The target is an HTH araC/xylS-type domain-containing protein from Actinomycetes.

Target sequence: MVEAMHDNLGDSFTADDMARTAVFSKYHFIRLFRQTTGVTPGRFLAALRIQEAQRLLLATDLSVAEISQRVGYASVGTFSSRFKLRVGLSPSAYREQACSSGTA

Starting antibody Fv, with heavy (HC) and light (LC) chains each numbered sequentially: VH: DVQLVESGGGLVQPGGSRKLSCAASGFTFDEYNMHWVRQAPEMGLEWVAYIFDDGSETYYGDTVKGRFTISRDNPKNTLFLQMTSLRSEDTAMYYCARWEFTFTSPIGALQYWGQGTSVTVSS VL: NIMLTQSPSSLAVSAGERVTMSCKSTQSLLLSQVNKNFLAWYQQKPGQSPKLLIYWASNRASGVPDRFTGSGSGTDFTLTINSVQPEDLAVYYCHQTIRGRTFGGGTKLEIK

Structure prediction before any mutation:
């Protein structure tokens, strides 16, 4: 399915997926991850997805729908809503307002 | 602008206590994990402690565990370090620093630092 | 726990020269589940607080000049200054956060 977070960053990739390589319970992984990073695995994944989406919006001409799928959202509607909630702008508005840094 | 201003340092005798403060401004304080880092005279940096944005979890370096307590007062935008059972090796400049992790800037590092407050433990 | 060894402990170079300094970790700083090296580099100029230069081993922090480059993965990391400027006189520290929080001992850079 999803190989590694950095390669796909899909919605199906969750804290349970991150803990799968551990011999131990997901609760121990979550606690150690929080102690290490200061955030839950779910919040960390969400931040990585948003960061990659921002990069693709500025660095490519991919549509919002294509970017949504690449960063692992099941629907473009969910992606756009989550992006706007967390970034403060829709993906389209973000691309337009920051276009000086997104040379194609 | 983000500002962090430490205070409460000074001279203290071995075995004594001292409470440091860090006043934060220019950002939404309760959204950020906060750290204390110290530097002994002419020495390197040593991480001391950190606290989650909501105060729910705290972590300490081995050299201070059991003696120091990190806390925060989010309504007052203030971070604290309560130090007890002070030793000569606790003599250092103490910095507060903001851990930078947001959805648009997941840096995972100490982006902003105060100027520090000096603590000297000497008889 | 994880120890970071920085080398050299100090060096002096002329302005315009290329400088390379090393940070070695006793354990891997790569968390493979997220493919990130939990290593940062800090600059501390005389009399000043530390300033973040590099995060995730190779990403420049905002406002950091292009001459600063972080590289490496796992246990071996390098900070390179491609054309040293007089204002780069500082001590440089690496910092790991994958298990606990540990700073390296620092590399002192002097400009002749």

All structures and binding effects here are computed predictions, with nothing measured in the lab.

## Variant 1: CDR-H3

HC Ser105Gln + Pro106Ile + Gly108Phe is expected to enhance affinity and becomes the parent. Pro106 meets only target Gln51, whereas Ile106 also reaches Phe44, Ala47 and Leu48. Gly108 makes no lasting contact, but Phe108 lies against target Thr37, Val39 and Phe44, while HC Phe101 gives up Phe44. Gln105 just grazes target Gln51. Fuller coverage of this hydrophobic patch probably helps, though no mutation is tested alone.

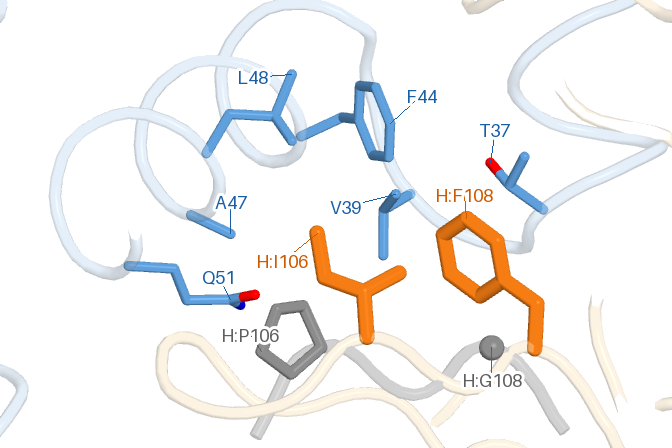
HC Pro106Ile and Gly108Phe near target Thr37, Val39, Phe44 and Leu48, with old side chains gray, new ones orange and target residues blue. The close-ups each come from a single predicted structure, whose polar contacts are dashed; the text follows the consensus of the predictions, so the two can differ.

## Variant 2: CDR-H2, L1 and L3

HC Tyr59Ser + LC Phe38Tyr + Ile98Met is expected to reduce affinity sharply. In the parent, Tyr59 rests on target Gln35, Phe38 covers Thr36 and Thr37, and the Ile98 backbone hydrogen-bonds to Thr36. The variant has no reliable modelled arrangement, so whether the lost ring, added hydroxyl or flexible methionine is responsible remains open.

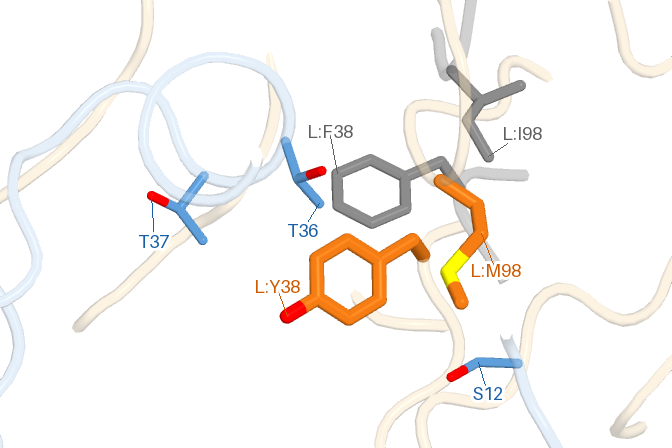
LC Phe38Tyr and Ile98Met with target Thr36 and Thr37.

## Variant 3: CDR-L1

On its own, LC Leu31Phe is expected to enhance affinity, and it is carried forward. Both side chains contact target Phe33, and HC Thr104 actually loses its contact with target Gln54. The contacts alone don't explain the gain, but a broad aromatic ring may fit against Phe33 better than leucine does.

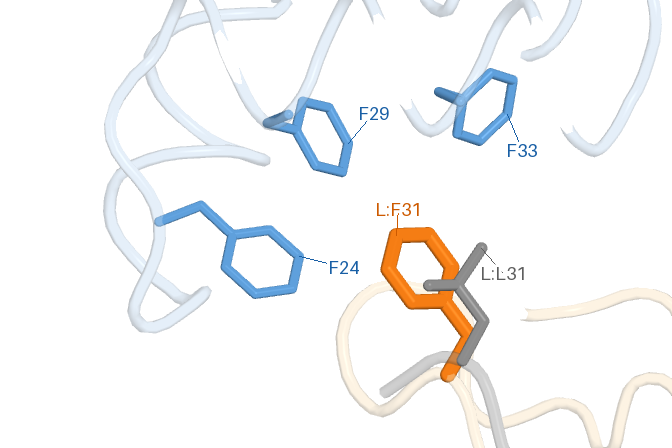
LC Leu31Phe with target Phe24, Phe29 and Phe33.

## Variant 4: CDR-L1

LC Val34Ile is expected to leave affinity essentially unchanged, so the parent stays. Either residue touches target Phe44. A backbone hydrogen bond to target Val2 gives way to packing against it, and HC Thr104 regains target Gln54. The extra methylene seems tolerated without adding much.

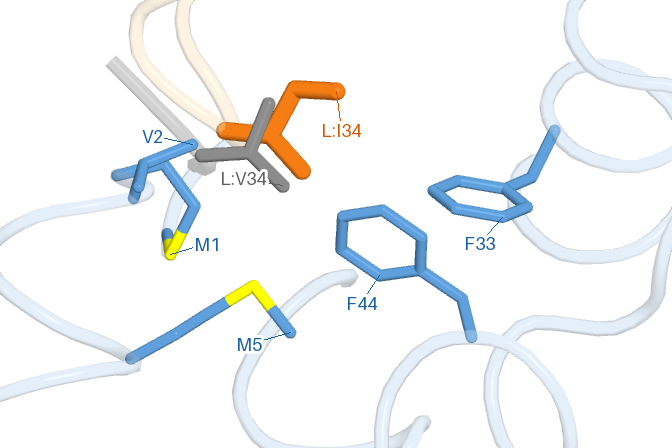
LC Val34Ile with target Val2, Phe33 and Phe44.

## Variant 5: CDR-H3 and L1

With HC Phe108Ile + LC Ser32Gly, affinity is expected to fall steeply. Ile108 keeps target Thr37 but loses Val39 and Phe44, while Gly32 preserves serine's backbone bond to target Met1. HC Phe101 returns to Phe44, and HC Asp53 and Asp54 replace Glu57 as salt-bridge partners of target Arg34. LC Phe31 leaves target Phe33, and HC Phe52 leaves Gly38. Isoleucine may be too short for the patch, though glycine could also loosen CDR-L1.

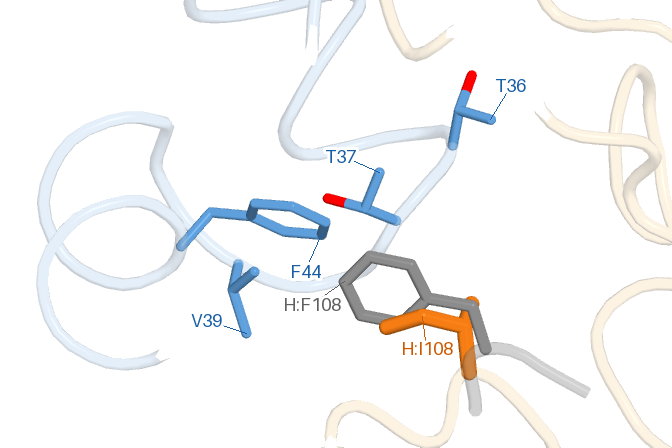
HC Phe108Ile with target Thr37, Val39 and Phe44.

## Variant 6: CDR-H3

The single mutation HC Thr104Asn is expected to reduce affinity greatly. Threonine sits against target Val87, whereas asparagine only brushes Ile50, Gln51, Gln54 and Val87. Threonine's branched shape and methyl group probably suit the nonpolar valine better than an amide does.

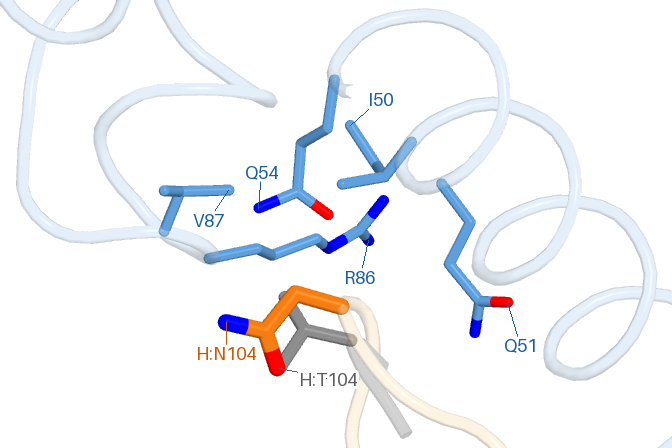
HC Thr104Asn with target Ile50, Gln51, Gln54 and Val87.

## Variant 7: CDR-L1 and L3

A large loss of affinity is expected from LC Asn35Ile + Arg99Ser + Arg101Leu. Asn35 contacts target Met1 and Val2, but Ile35 finds no stable partner. Position 99 is marginal either way. Arg101 hydrogen-bonds to the backbone of target Gln35 and Thr36, which a leucine side chain cannot do. LC Ile98 also loses its bond to Thr36, and LC Phe31 slips off target Phe33. The missing polar anchors are a plausible cause.

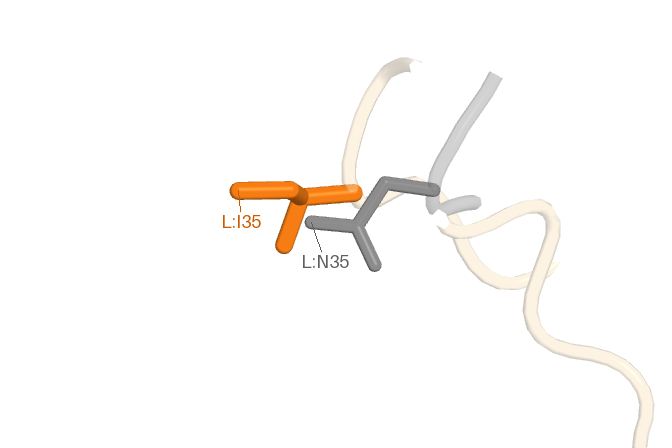
LC Asn35Ile, with the old binder overlaid on the new pose and no target residue near enough to draw.

## Variant 8: CDR-H3 and L1

HC Phe101Ser + Phe108Trp + LC Val34Ile is expected to reduce affinity severely. In the parent, Phe101 covers target Val39 and Ala47, Phe108 covers Thr37, Val39 and Phe44, and Val34 meets Val2 and Phe44. The new contacts cannot be placed with confidence. Since Val34Ile is neutral alone, suspicion falls on the HC pair: serine could leave a gap, and tryptophan could crowd the patch.

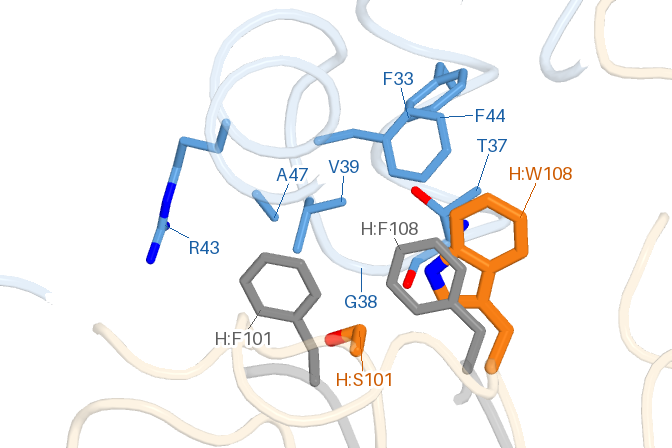
HC Phe101Ser and Phe108Trp with target Thr37, Val39, Phe44 and Ala47.

## Variant 9: CDR-H3 and L1

For HC Phe103Ile + Thr104Asp + LC Asn35Gly, the expected result is much lower affinity. The parent's Phe103 spans target Arg43, Ala46, Ala47 and Arg86, and its backbone bonds to Gln51. Thr104 meets target Val87, and Asn35 meets Met1 and Val2. No dependable complex emerges. Removing the ring and putting a charge beside valine could both hurt, as could the glycine.

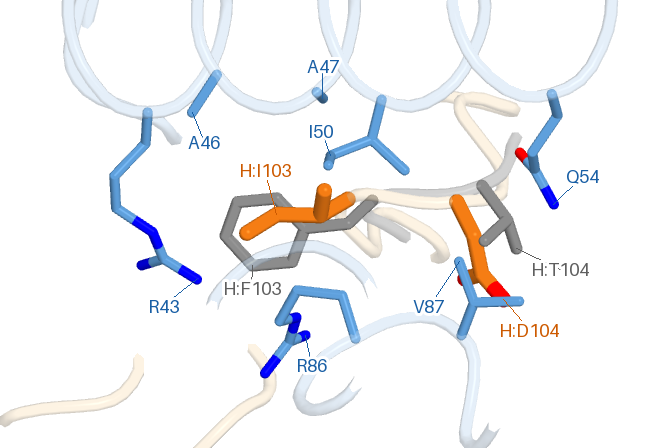
HC Phe103Ile and Thr104Asp with target Arg43, Ala46, Ala47, Arg86 and Val87.

## Variant 10: CDR-H3

HC Ile106Leu is expected to reduce affinity drastically. Isoleucine nestles among target Phe44, Ala47, Leu48 and Gln51, while the leucine variant's placement is uncertain. These residues are isomers of similar hydrophobicity, so the likely issue is shape: branching at the beta carbon may fit the surface or steady the loop.

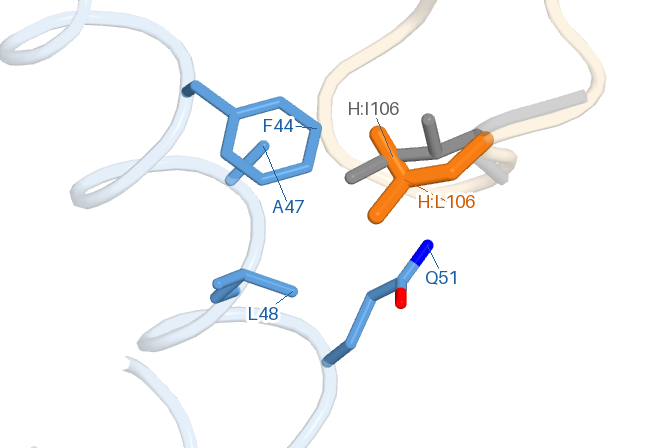
HC Ile106Leu with target Phe44, Ala47, Leu48 and Gln51.

## Variant 11: CDR-H3

Affinity is expected to drop heavily with HC Phe101Gln + Thr104Lys. The original residues have nonpolar partners, target Val39 and Ala47 for Phe101 and Val87 for Thr104. The variant yields no trustworthy pose. Both replacements are flexible and polar, and lysine might also be repelled by target Arg86.

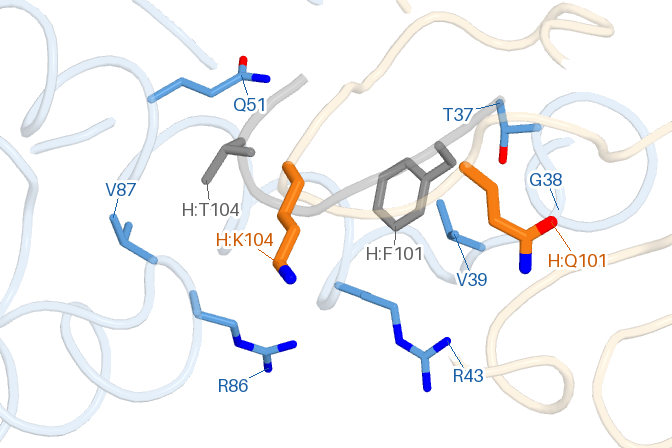
HC Phe101Gln and Thr104Lys with target Val39, Arg43, Arg86 and Val87.

## Variant 12: CDR-L1 and L3

LC Asn37Glu + Ile98Val is expected to enhance affinity, making this the new parent. Neither residue at 37 has a persistent target contact, and Val98 only skims target Thr36, without isoleucine's backbone bond. Elsewhere, LC Gln33 gains target Phe33 and HC Thr104 gains target Gln54. The mutated residues' contacts don't explain the benefit, which may come from the loops settling differently.

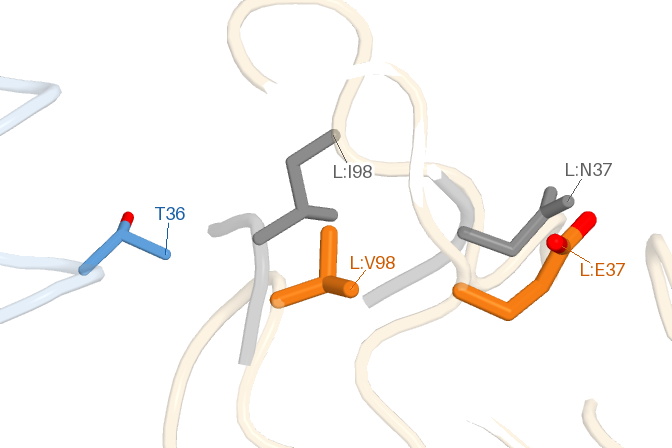
LC Asn37Glu and Ile98Val with target Thr36.

## Variant 13: CDR-H3, L1 and L3

HC Thr104Asp + LC Phe31Tyr + Thr97Ser is expected to reduce affinity. Asp104 loses target Val87 and only grazes Gln51 and Gln54. Tyr31 keeps target Phe33 and Thr36 but trades Leu32 for Thr37, and position 97 stays peripheral. LC Arg101 loses its bond to target Gln35. HC Asp53 and Asp54 gain salt bridges to target Arg34, and HC Asn33 packs against Gly38, evidently without compensating. Asp104 is a reasonable suspect, given the result with asparagine.

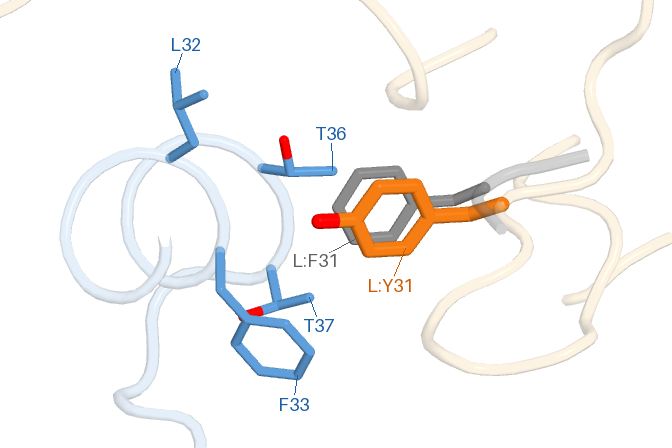
LC Phe31Tyr with target Leu32, Phe33, Thr36 and Thr37.

## Variant 14: CDR-H3 and L3

Much weaker affinity is expected for HC Phe101Ser + LC Val98Ile. Serine merely skims target Thr37, Gly38 and Val39, where phenylalanine covers Val39 and Ala47. Ile98 restores its backbone bond to target Thr36, but HC Phe103 loses its bond to target Gln51 and LC Phe31 loses Leu32. Earlier parents accommodate Ile98, so the missing ring is the likelier cause.

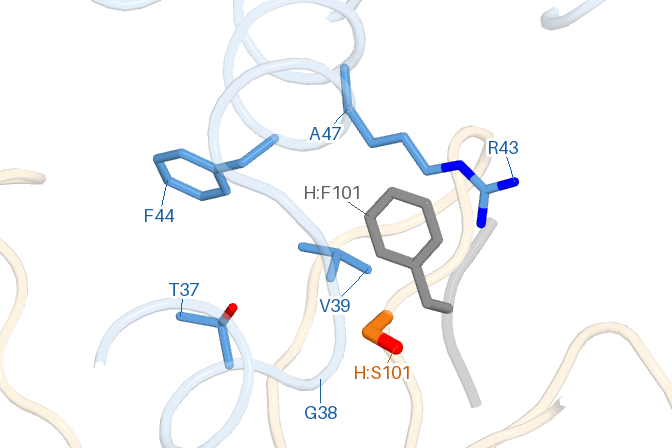
HC Phe101Ser with target Thr37, Gly38, Val39 and Ala47.

## Variant 15: CDR-H3 and L1

HC Gln105Ser + Phe108Leu + LC Phe31Leu is expected to reduce affinity substantially. Position 105 grazes target Gln51 either way. Leu108 retains only target Thr37, and Leu31 gives up Leu32 and Phe33, barely reaching Thr36. HC Phe103 loses its bond to target Gln51, and LC Gln33 leaves target Phe33. In line with variants 3 and 5, aliphatic side chains seem to cover these sites less well than rings.

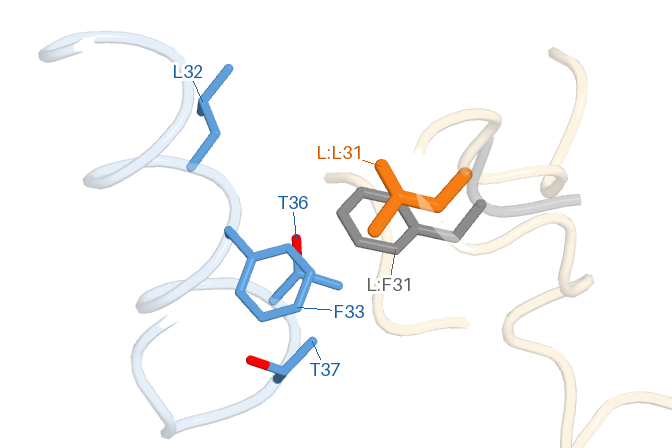
LC Phe31Leu with target Leu32, Phe33, Thr36 and Thr37.

## What the target wants

The best design is variant 12, carrying HC Ser105Gln + Pro106Ile + Gly108Phe and LC Leu31Phe + Asn37Glu + Ile98Val. Its interface is confidently modelled, and its predicted affinity is far better than at the start.

Final sequence: VH: DVQLVESGGGLVQPGGSRKLSCAASGFTFDEYNMHWVRQAPEMGLEWVAYIFDDGSETYYGDTVKGRFTISRDNPKNTLFLQMTSLRSEDTAMYYCARWEFTFTQIIFALQYWGQGTSVTVSS VL: NIMLTQSPSSLAVSAGERVTMSCKSTQSLLFSQVNKEFLAWYQQKPGQSPKLLIYWASNRASGVPDRFTGSGSGTDFTLTINSVQPEDLAVYYCHQTVRGRTFGGGTKLEIK

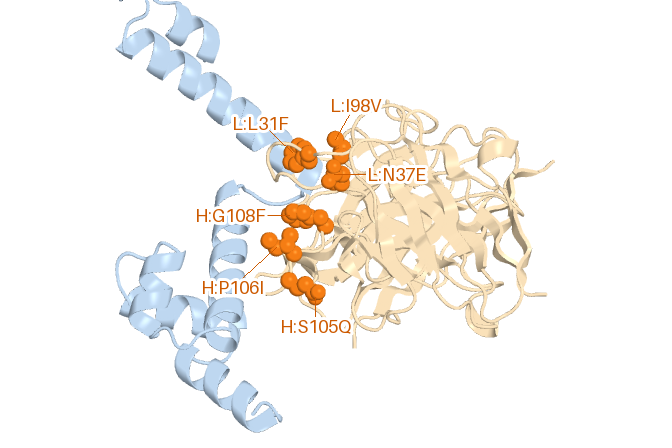
The final complex, with the target pale blue, the binder pale orange and side chains that differ from the start as orange spheres.

The predictions favor close hydrophobic coverage by CDR-H3: phenylalanines at HC 101, 103 and 108 across target Val39, Arg43, Phe44, Ala46 and Ala47, isoleucine at HC 106 against Phe44 and Leu48, and threonine at HC 104 against Val87. They also favor phenylalanine at LC 31 beside target Phe33, while LC 34 accepts valine or isoleucine. The evidence is most direct for HC 104 and 106 and LC 31 and 34, which are each mutated alone.

Around target residues 35 to 38, the favored design keeps hydrogen bonds to the backbone from HC Asn33, Tyr50 and Trp99 and LC Arg101, supported by packing from HC Tyr59 and LC Phe38.

The predictions argue against shrinking the CDR-H3 rings, making HC 101 polar, or putting an amide or charge at HC 104. Extra salt bridges to target Arg34 do not rescue variants that lose packing, and even leucine is a poor substitute for isoleucine at HC 106.